Client: The target is replication factor A protein 3 from Russulaceae: MSNEPVSPRVNAARLKDFIGASHPVRFTGKVLSFSNDETYVLMEASDGGKVKVLLPPPPQPHDVTATFVEVVGTVVDASTIKLLTCIDMGSKLDLAMVNQVIELTFDPEFKGRIF

The starting minibinder is: QNKERVIELFRKILRRLSKQDGNFLYYLTKLDSVEEFLDFLKEKGLDDILEEYSSEDFSDVYYLFKLLVKIQ

Computed backbone of the complex, before any changes:
């Protein structure tokens, strides 16, 4: 029924466009490090930007266990996402190619027709 | 690497298929191999593109389509 994606796929540069959105985004990237208190994980986005992904507070477990993941979450600010769910993308992923695919989904030629 | 060439091929296929059938992404989810992908493209009349690019280019593009529909 709906032609709009429920959770658009984004890179770091596009996060600012979704601040305050009522819907989550899908963010693909590489896990770099966890904060010392494990309140967030730092990720490298498909475009190379650094994004903080806020984790659920302990004792609630989080699913961030792979090197490459897709985070479904709500945008808090231009560099921060609050985690809702995490999808394992394995130990090898070409982020630059993922980024090109993401950018094509926002291309005016295709946006609103296919994506 | 030939990333720009692969993205240009990806864009060409998107453009041509979207003009024929707006639901082509659904049919792509049903493909199980690069060979089936090439047969699909041939069936859709994209023979000119099939002759222009290498088999490696089509393998890379097929992977991107599967990534696109899987991430969905």
């Amino acid at each position: 029924m709906s032609n709009e994606p429920v959770s658009p796929r984004v890179n770091a540069a596009r996060l600012k466009d979704f601040i305050g959105a009522s819907h989550p985004v899908r963010f693909t990237g590489k896990v770099l490090s966890f904060s010392n208190d494990e309140t967030y994980v730092l990720m490298e986005a498909s475009d190379g930007g650094k994004v903080k992904v806020l984790l659920p507070p302990p004792p609630q477990p989080h699913d961030v266990t792979a090197t490459f993941v897709e985070v479904v979450g709500t945008v808090v600010d231009a560099s921060t996402i609050k985690l809702l769910t995490c999808i394992d993308m394995g130990s090898k992923l070409d982020l630059a190619m993922v980024n090109q695919v993401i950018e094509l989904t926002f291309d005016p030629e295709f946006k609103g027709r296919i994506f | 690497q030939n990333k720009e060439r692969v993205i240009e091929l990806f864009r060409k296929i998107l453009r041509r298929l979207s003009k024929q059938d707006g639901n082509f992404l659904y049919y792509l989810t049903k493909l199980d191999s690069v060979e089936e992908f090439l047969d699909f493209l041939k069936e859709k009349g994209l023979d000119d593109i099939l002759e222009e690019y290498s088999s490696e280019d089509f393998s890379d593009v097929y992977y991107l389509f599967k990534l696109l529909v899987k991430i969905q």

Consultant: All structures and outcomes here are computed predictions, untested by experiment.

Client: Might the L14M, R15W, L64P variant be expected to bind the target more poorly?

Consultant: Yes, poorer binding is expected, and no reliable pose emerges. In the starting binder, L14 rests on target F110, R15 forms a salt bridge with target E109, and L64 covers target M97 and V101. Tryptophan cannot supply that charge, and proline probably disrupts the binder's fifth helix.

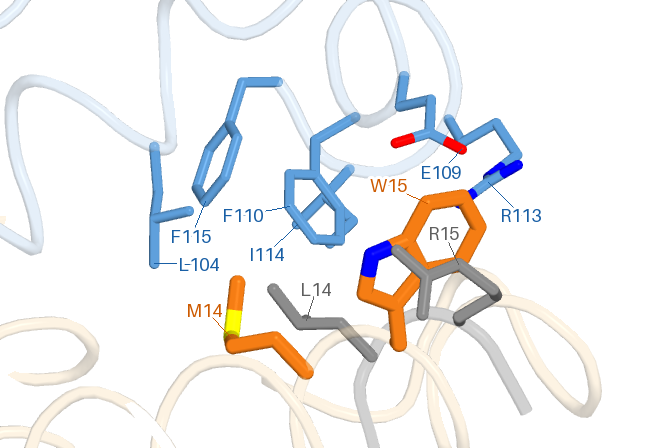
L14M and R15W near target E109 and F110, with old side chains gray, new ones orange and target residues blue. Here and below, any dashes link polar atoms that lie close in one sampled model; some don't hold up in repeat predictions, and the text doesn't count them.

Client: Tell me whether K3R, L67W and L68A affect how the binder binds.

Consultant: They seem to: predicted binding improves, making this the parent sequence. R3 keeps lysine's contact with target M97, adding A96 and a salt bridge to D94. Where leucine touched target V98, W67 also reaches V101 and hydrogen-bonds to R9 and E70. A68 trades packing on target V101 and F115 for a backbone hydrogen bond to R9, perhaps making room for tryptophan. The gain comes despite binder R11 losing its salt bridges and I71 its hydrogen bond to target R9.

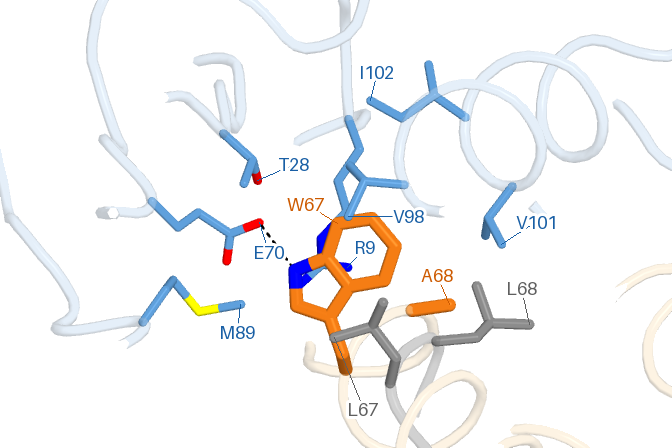
L67W and L68A beside target R9, E70, V98 and V101.

Client: Identify the impact of R11K, L14Q and R15M on binding strength.

Consultant: Predicted strength decreases. K11 keeps target L104 and adds F110, but polar Q14 loses leucine's contact with target F115. M15 exchanges the salt bridge to target E109 for packing on F110, apparently a poor trade.

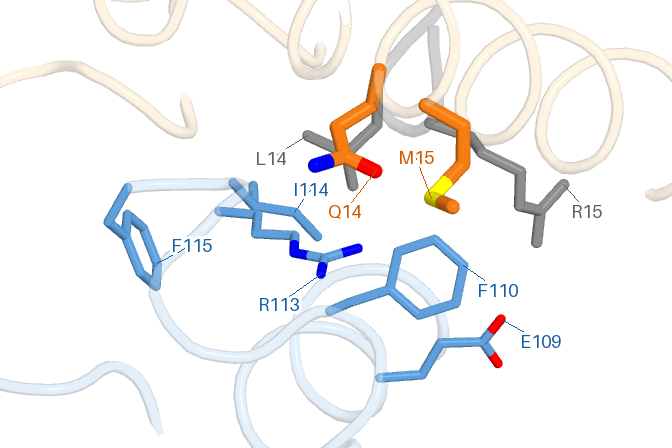
L14Q and R15M near target E109, F110 and F115.

Client: Is the R3F, W67D variant an improvement or a regression over the parent sequence?

Consultant: A large predicted regression, with no dependable pose. Phenylalanine cannot pair with target D94 as R3 does. Aspartate replaces the broad W67 ring with a negative charge near target V98, V101 and E70, likely an unwelcoming setting.

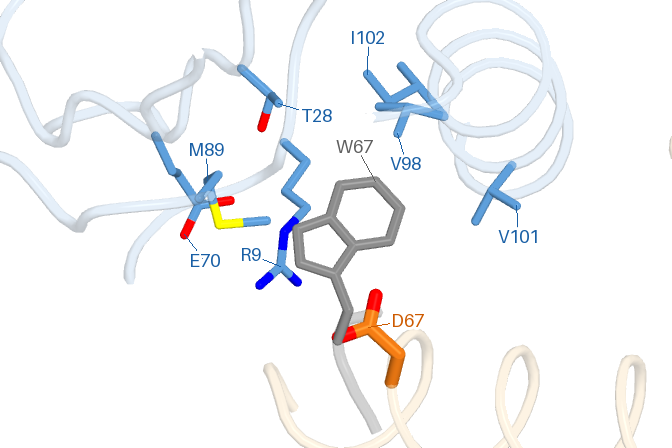
W67D among target R9, E70, V98 and V101.

Client: Would the R15Y, W67I variant bind better or worse than the parent sequence?

Consultant: Far worse, by prediction, and its placement is uncertain. Tyrosine lacks the charge that pairs with target E109. Isoleucine is hydrophobic but lacks tryptophan's reach and the ring NH suited to target E70. Either loss could matter.

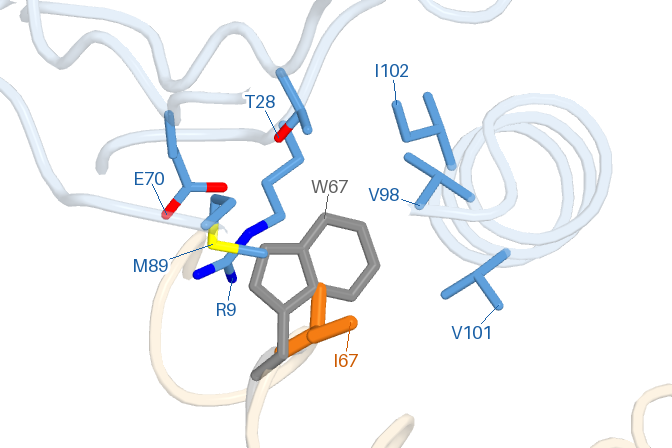
W67I overlaid on the parent's pose, near target R9, E70 and V98.

Client: Is the R11K, L14F, R15F variant better, worse or the same for binding?

Consultant: Worse, the predictions say. K11 still touches target L104, while F14 keeps F110 and I114 but swaps F115 for R113. F15 lies against target F110 without the bridge to E109. Extra aromatic surface seemingly cannot replace those losses.

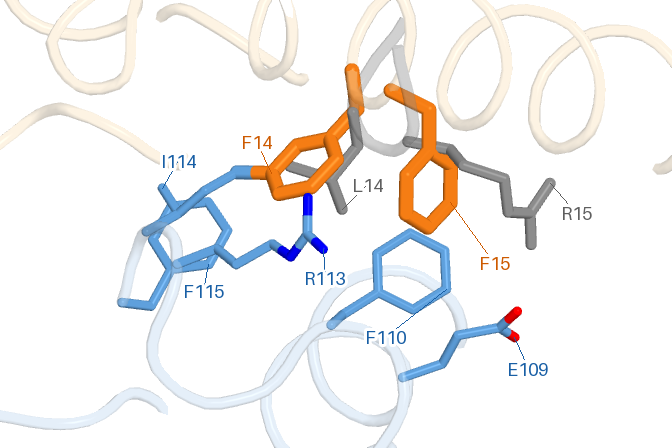
L14F and R15F near target E109, F110, R113 and F115.

Client: Might the Y26K, Y27K variant be expected to bind more poorly?

Consultant: No; binding should be similar, so the parent sequence stays. Neither position, both in the binder's second helix, contacts the target consistently before or after.

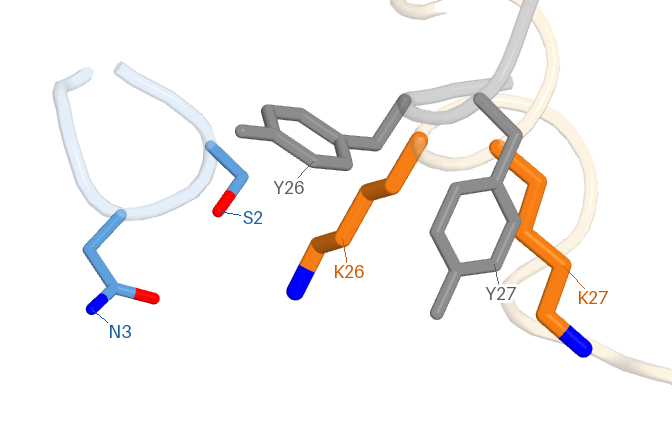
Y26K and Y27K with target S2 and N3.

Client: Tell me whether K19L and L64K affect binding.

Consultant: They seem to: predicted binding weakens sharply, leaving no trustworthy pose. Binder K19 only grazes target R113, whereas L64 sits on hydrophobic target M97 and V101. Burying a charge there is the likelier problem.

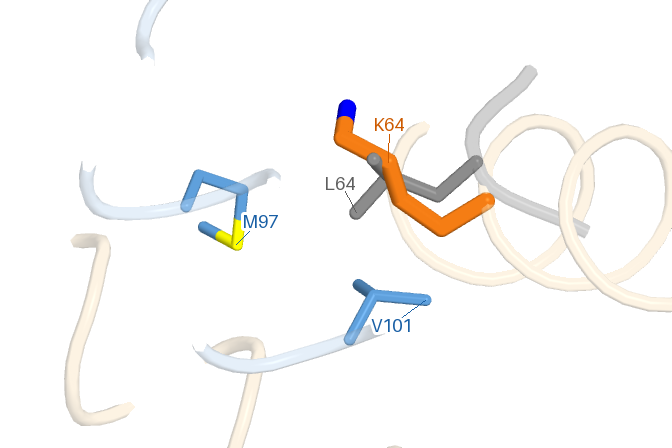
L64K beside target M97 and V101.

Client: Identify the impact of S18H and L25V on binding strength.

Consultant: Predicted strength is essentially unaffected, and neither is kept. Like serine, H18 contacts target R113 and I114; it adds F110 and a hydrogen bond to the E109 backbone. The shorter V25 keeps target I114 but loses F115. Gain and loss may cancel.

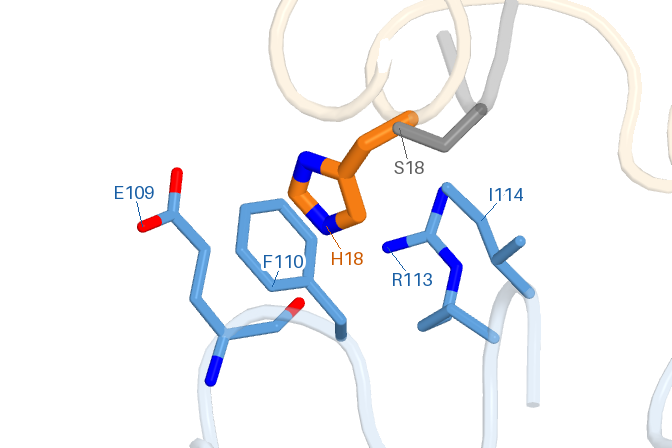
S18H among target E109, F110, R113 and I114.

Client: Is the F10I, L14K variant an improvement or a regression?

Consultant: A severe predicted regression, without a credible pose. In the binder's first helix, F10 covers target V101 and L104, and L14 meets F110, I114 and F115. Shrinking one and charging the other plausibly spoils this hydrophobic patch.

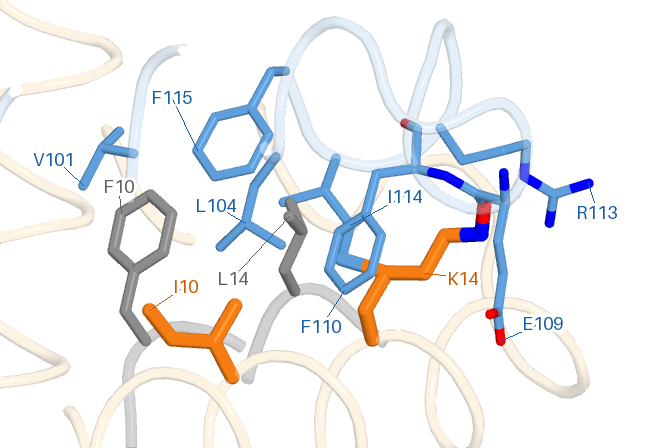
F10I and L14K near target V101, L104, F110, I114 and F115.

Client: Would the V6Y, R15E, K70D variant bind better or worse?

Consultant: Worse, as modelled. Y6 touches target M97 just as valine does, and D70 gains a backbone hydrogen bond to target R9, which lysine only brushes. But E15 puts like charge beside target E109, suggesting repulsion in place of a salt bridge. Binder W67 and A68 also lose hydrogen bonds to target E70 and R9, respectively.

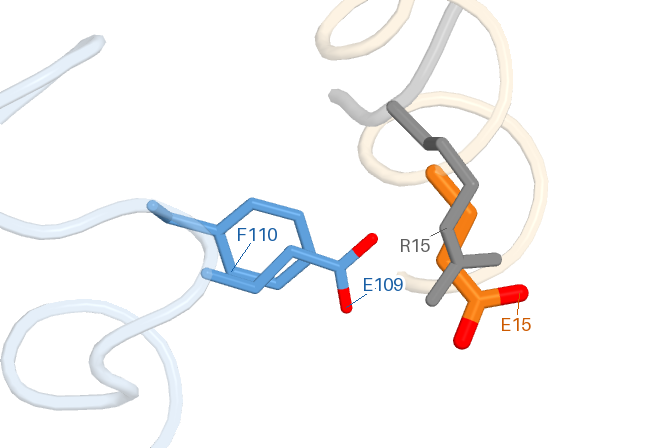
R15E beside target E109 and F110.

Client: Is the Y26K, K70R variant better, worse or the same?

Consultant: Better, by prediction, and it becomes the parent sequence. K26 still has no lasting target contact. In the binder's final loop, R70 goes beyond lysine's glancing contacts, forming a salt bridge with target E70 and a backbone hydrogen bond to R9, despite nearby positive target R9 and R26. That probably explains the gain, though K70R never appears alone. Binder S18 also adds a hydrogen bond to target R113.

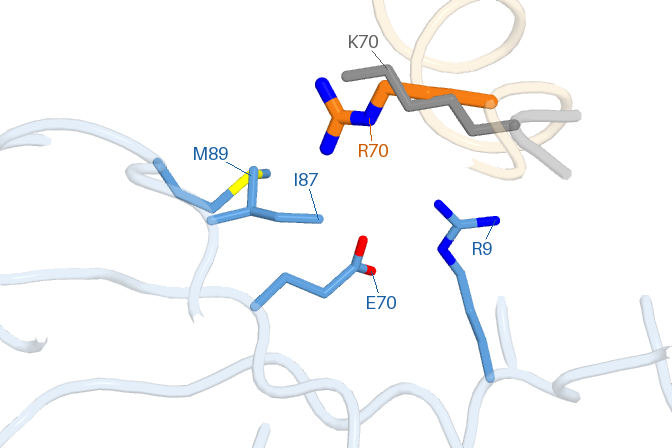
K70R near target R9, E70, I87 and M89.

Client: Might the I7D, L25F, R70K variant be expected to bind more poorly?

Consultant: Yes, much poorer binding is expected, and no pose is convincing. Aspartate puts charge where I7 packs against target M97 and Q100, phenylalanine may crowd target I114 and F115 where L25 fits, and R70K removes the arginine bridging to target E70. Their shares are inseparable.

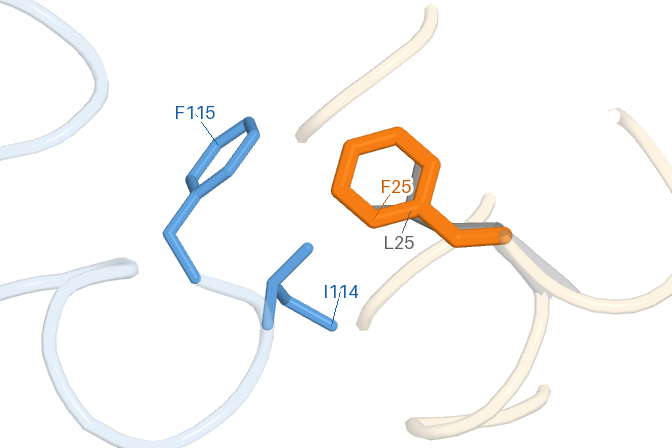
L25F overlaid on the parent's pose, beside target I114 and F115.

Client: Tell me whether R3K and L14K affect binding.

Consultant: They seem to: predicted binding falls steeply, with no clear pose. R3K risks the bridge to target D94, but the starting binder docks with lysine there. Suspicion falls more on L14K, which again brings charge to target F110 and F115.

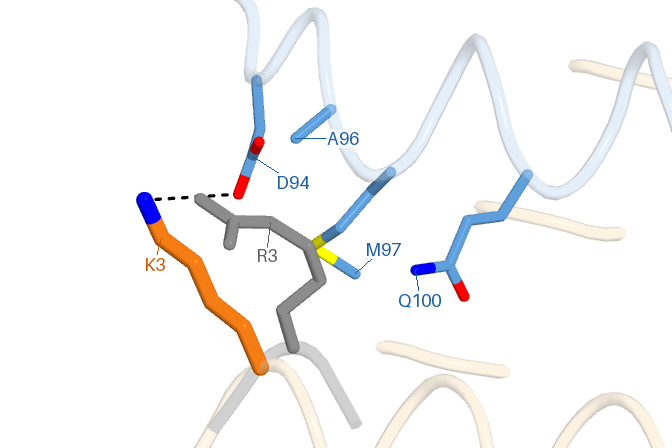
R3K near target D94, A96 and M97.

Client: Identify the impact of S18G and G22P on binding strength.

Consultant: Predicted strength increases, and both join the parent sequence. G18 keeps the backbone hydrogen bond to target R113 but gives up serine's other bond to it and the I114 contact. P22 packs against target R113, which glycine scarcely reaches, and may stiffen the binder's loop. Binder R11 also shifts from target L104 to F110, regaining its salt bridge with D107.

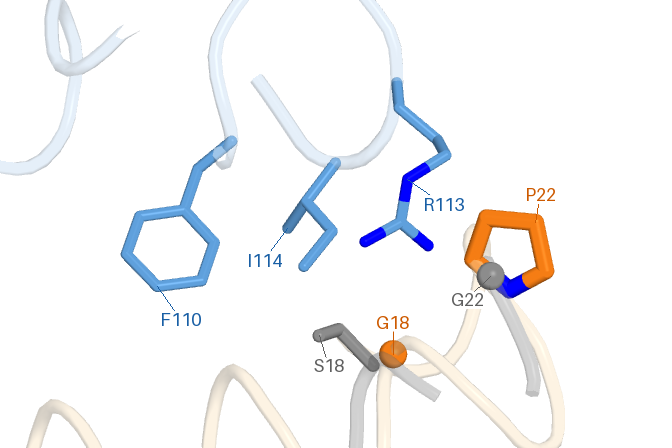
S18G and G22P near target F110, R113 and I114.

Client: Is the E35S, I71N variant an improvement or a regression?

Consultant: Neither; it is predicted to perform on par and is set aside. Binder position 35 makes no steady contact either way. N71 loses isoleucine's backbone hydrogen bond to target R26, only skimming it and P5 through S7, while binder R15 gains packing on target E109 and F110.

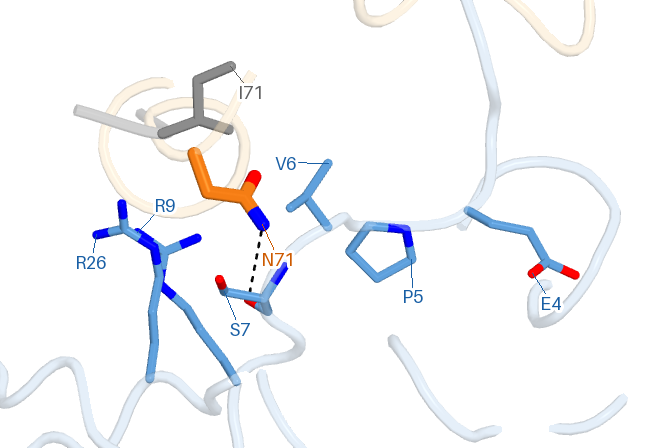
I71N near target P5, V6, S7 and R26.

Client: Would the L38I, L50V variant bind better or worse?

Consultant: About the same, as computed, so neither is retained. These conservative substitutions in the binder's third and fourth helices have no persistent target contact before or after.

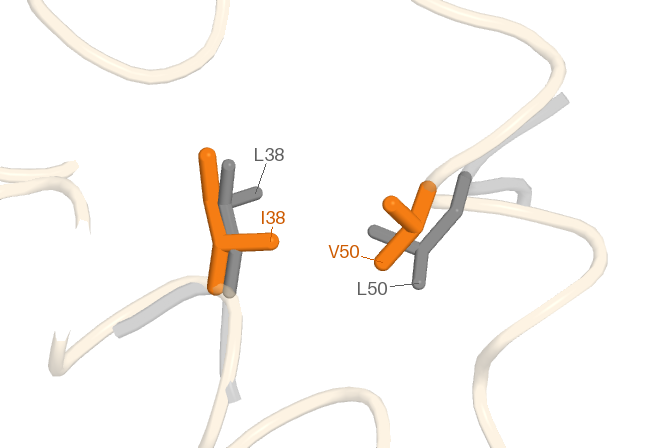
L38I and L50V, with no target residue close enough to draw.

Client: Which candidate is best overall?

Consultant: The one carrying K3R, S18G, G22P, Y26K, L67W, L68A and K70R. It has a confidently modelled interface and is predicted to bind far better than the start: QNRERVIELFRKILRRLGKQDPNFLKYLTKLDSVEEFLDFLKEKGLDDILEEYSSEDFSDVYYLFKWAVRIQ

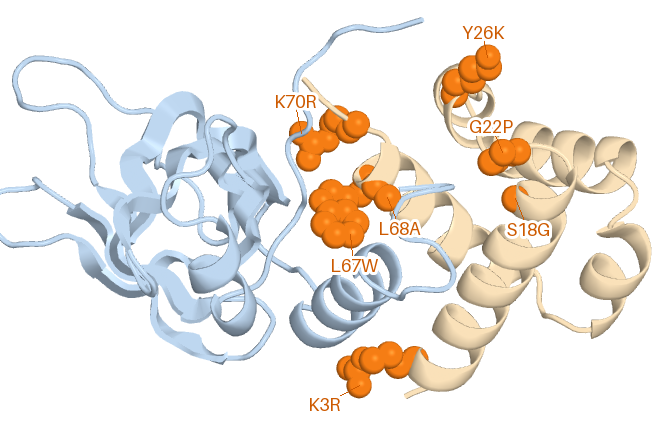
The final complex, target pale blue and binder pale orange, with side chains that differ from the start as orange spheres.

Client: What does this target want from a binder?

Consultant: The predictions favor a hydrophobic center bordered by arginines. Binder I7, F10 and L64 cover the target helix from M97 to L104, while L14, F24 and L25 meet the patch of F110, I114 and F115. Tryptophan at 67, alongside a small residue at 68, combines packing with hydrogen bonds to target R9 and E70. Binder R3, R11, R15 and R70 pair with target D94, D107, E109 and E70, respectively, and binder G18 and P22 suit target R113.

They disfavor charge at binder positions 7, 14, 64 and 67, proline at 64, and replacing R15. Because substitutions come in groups, these individual preferences remain inferences.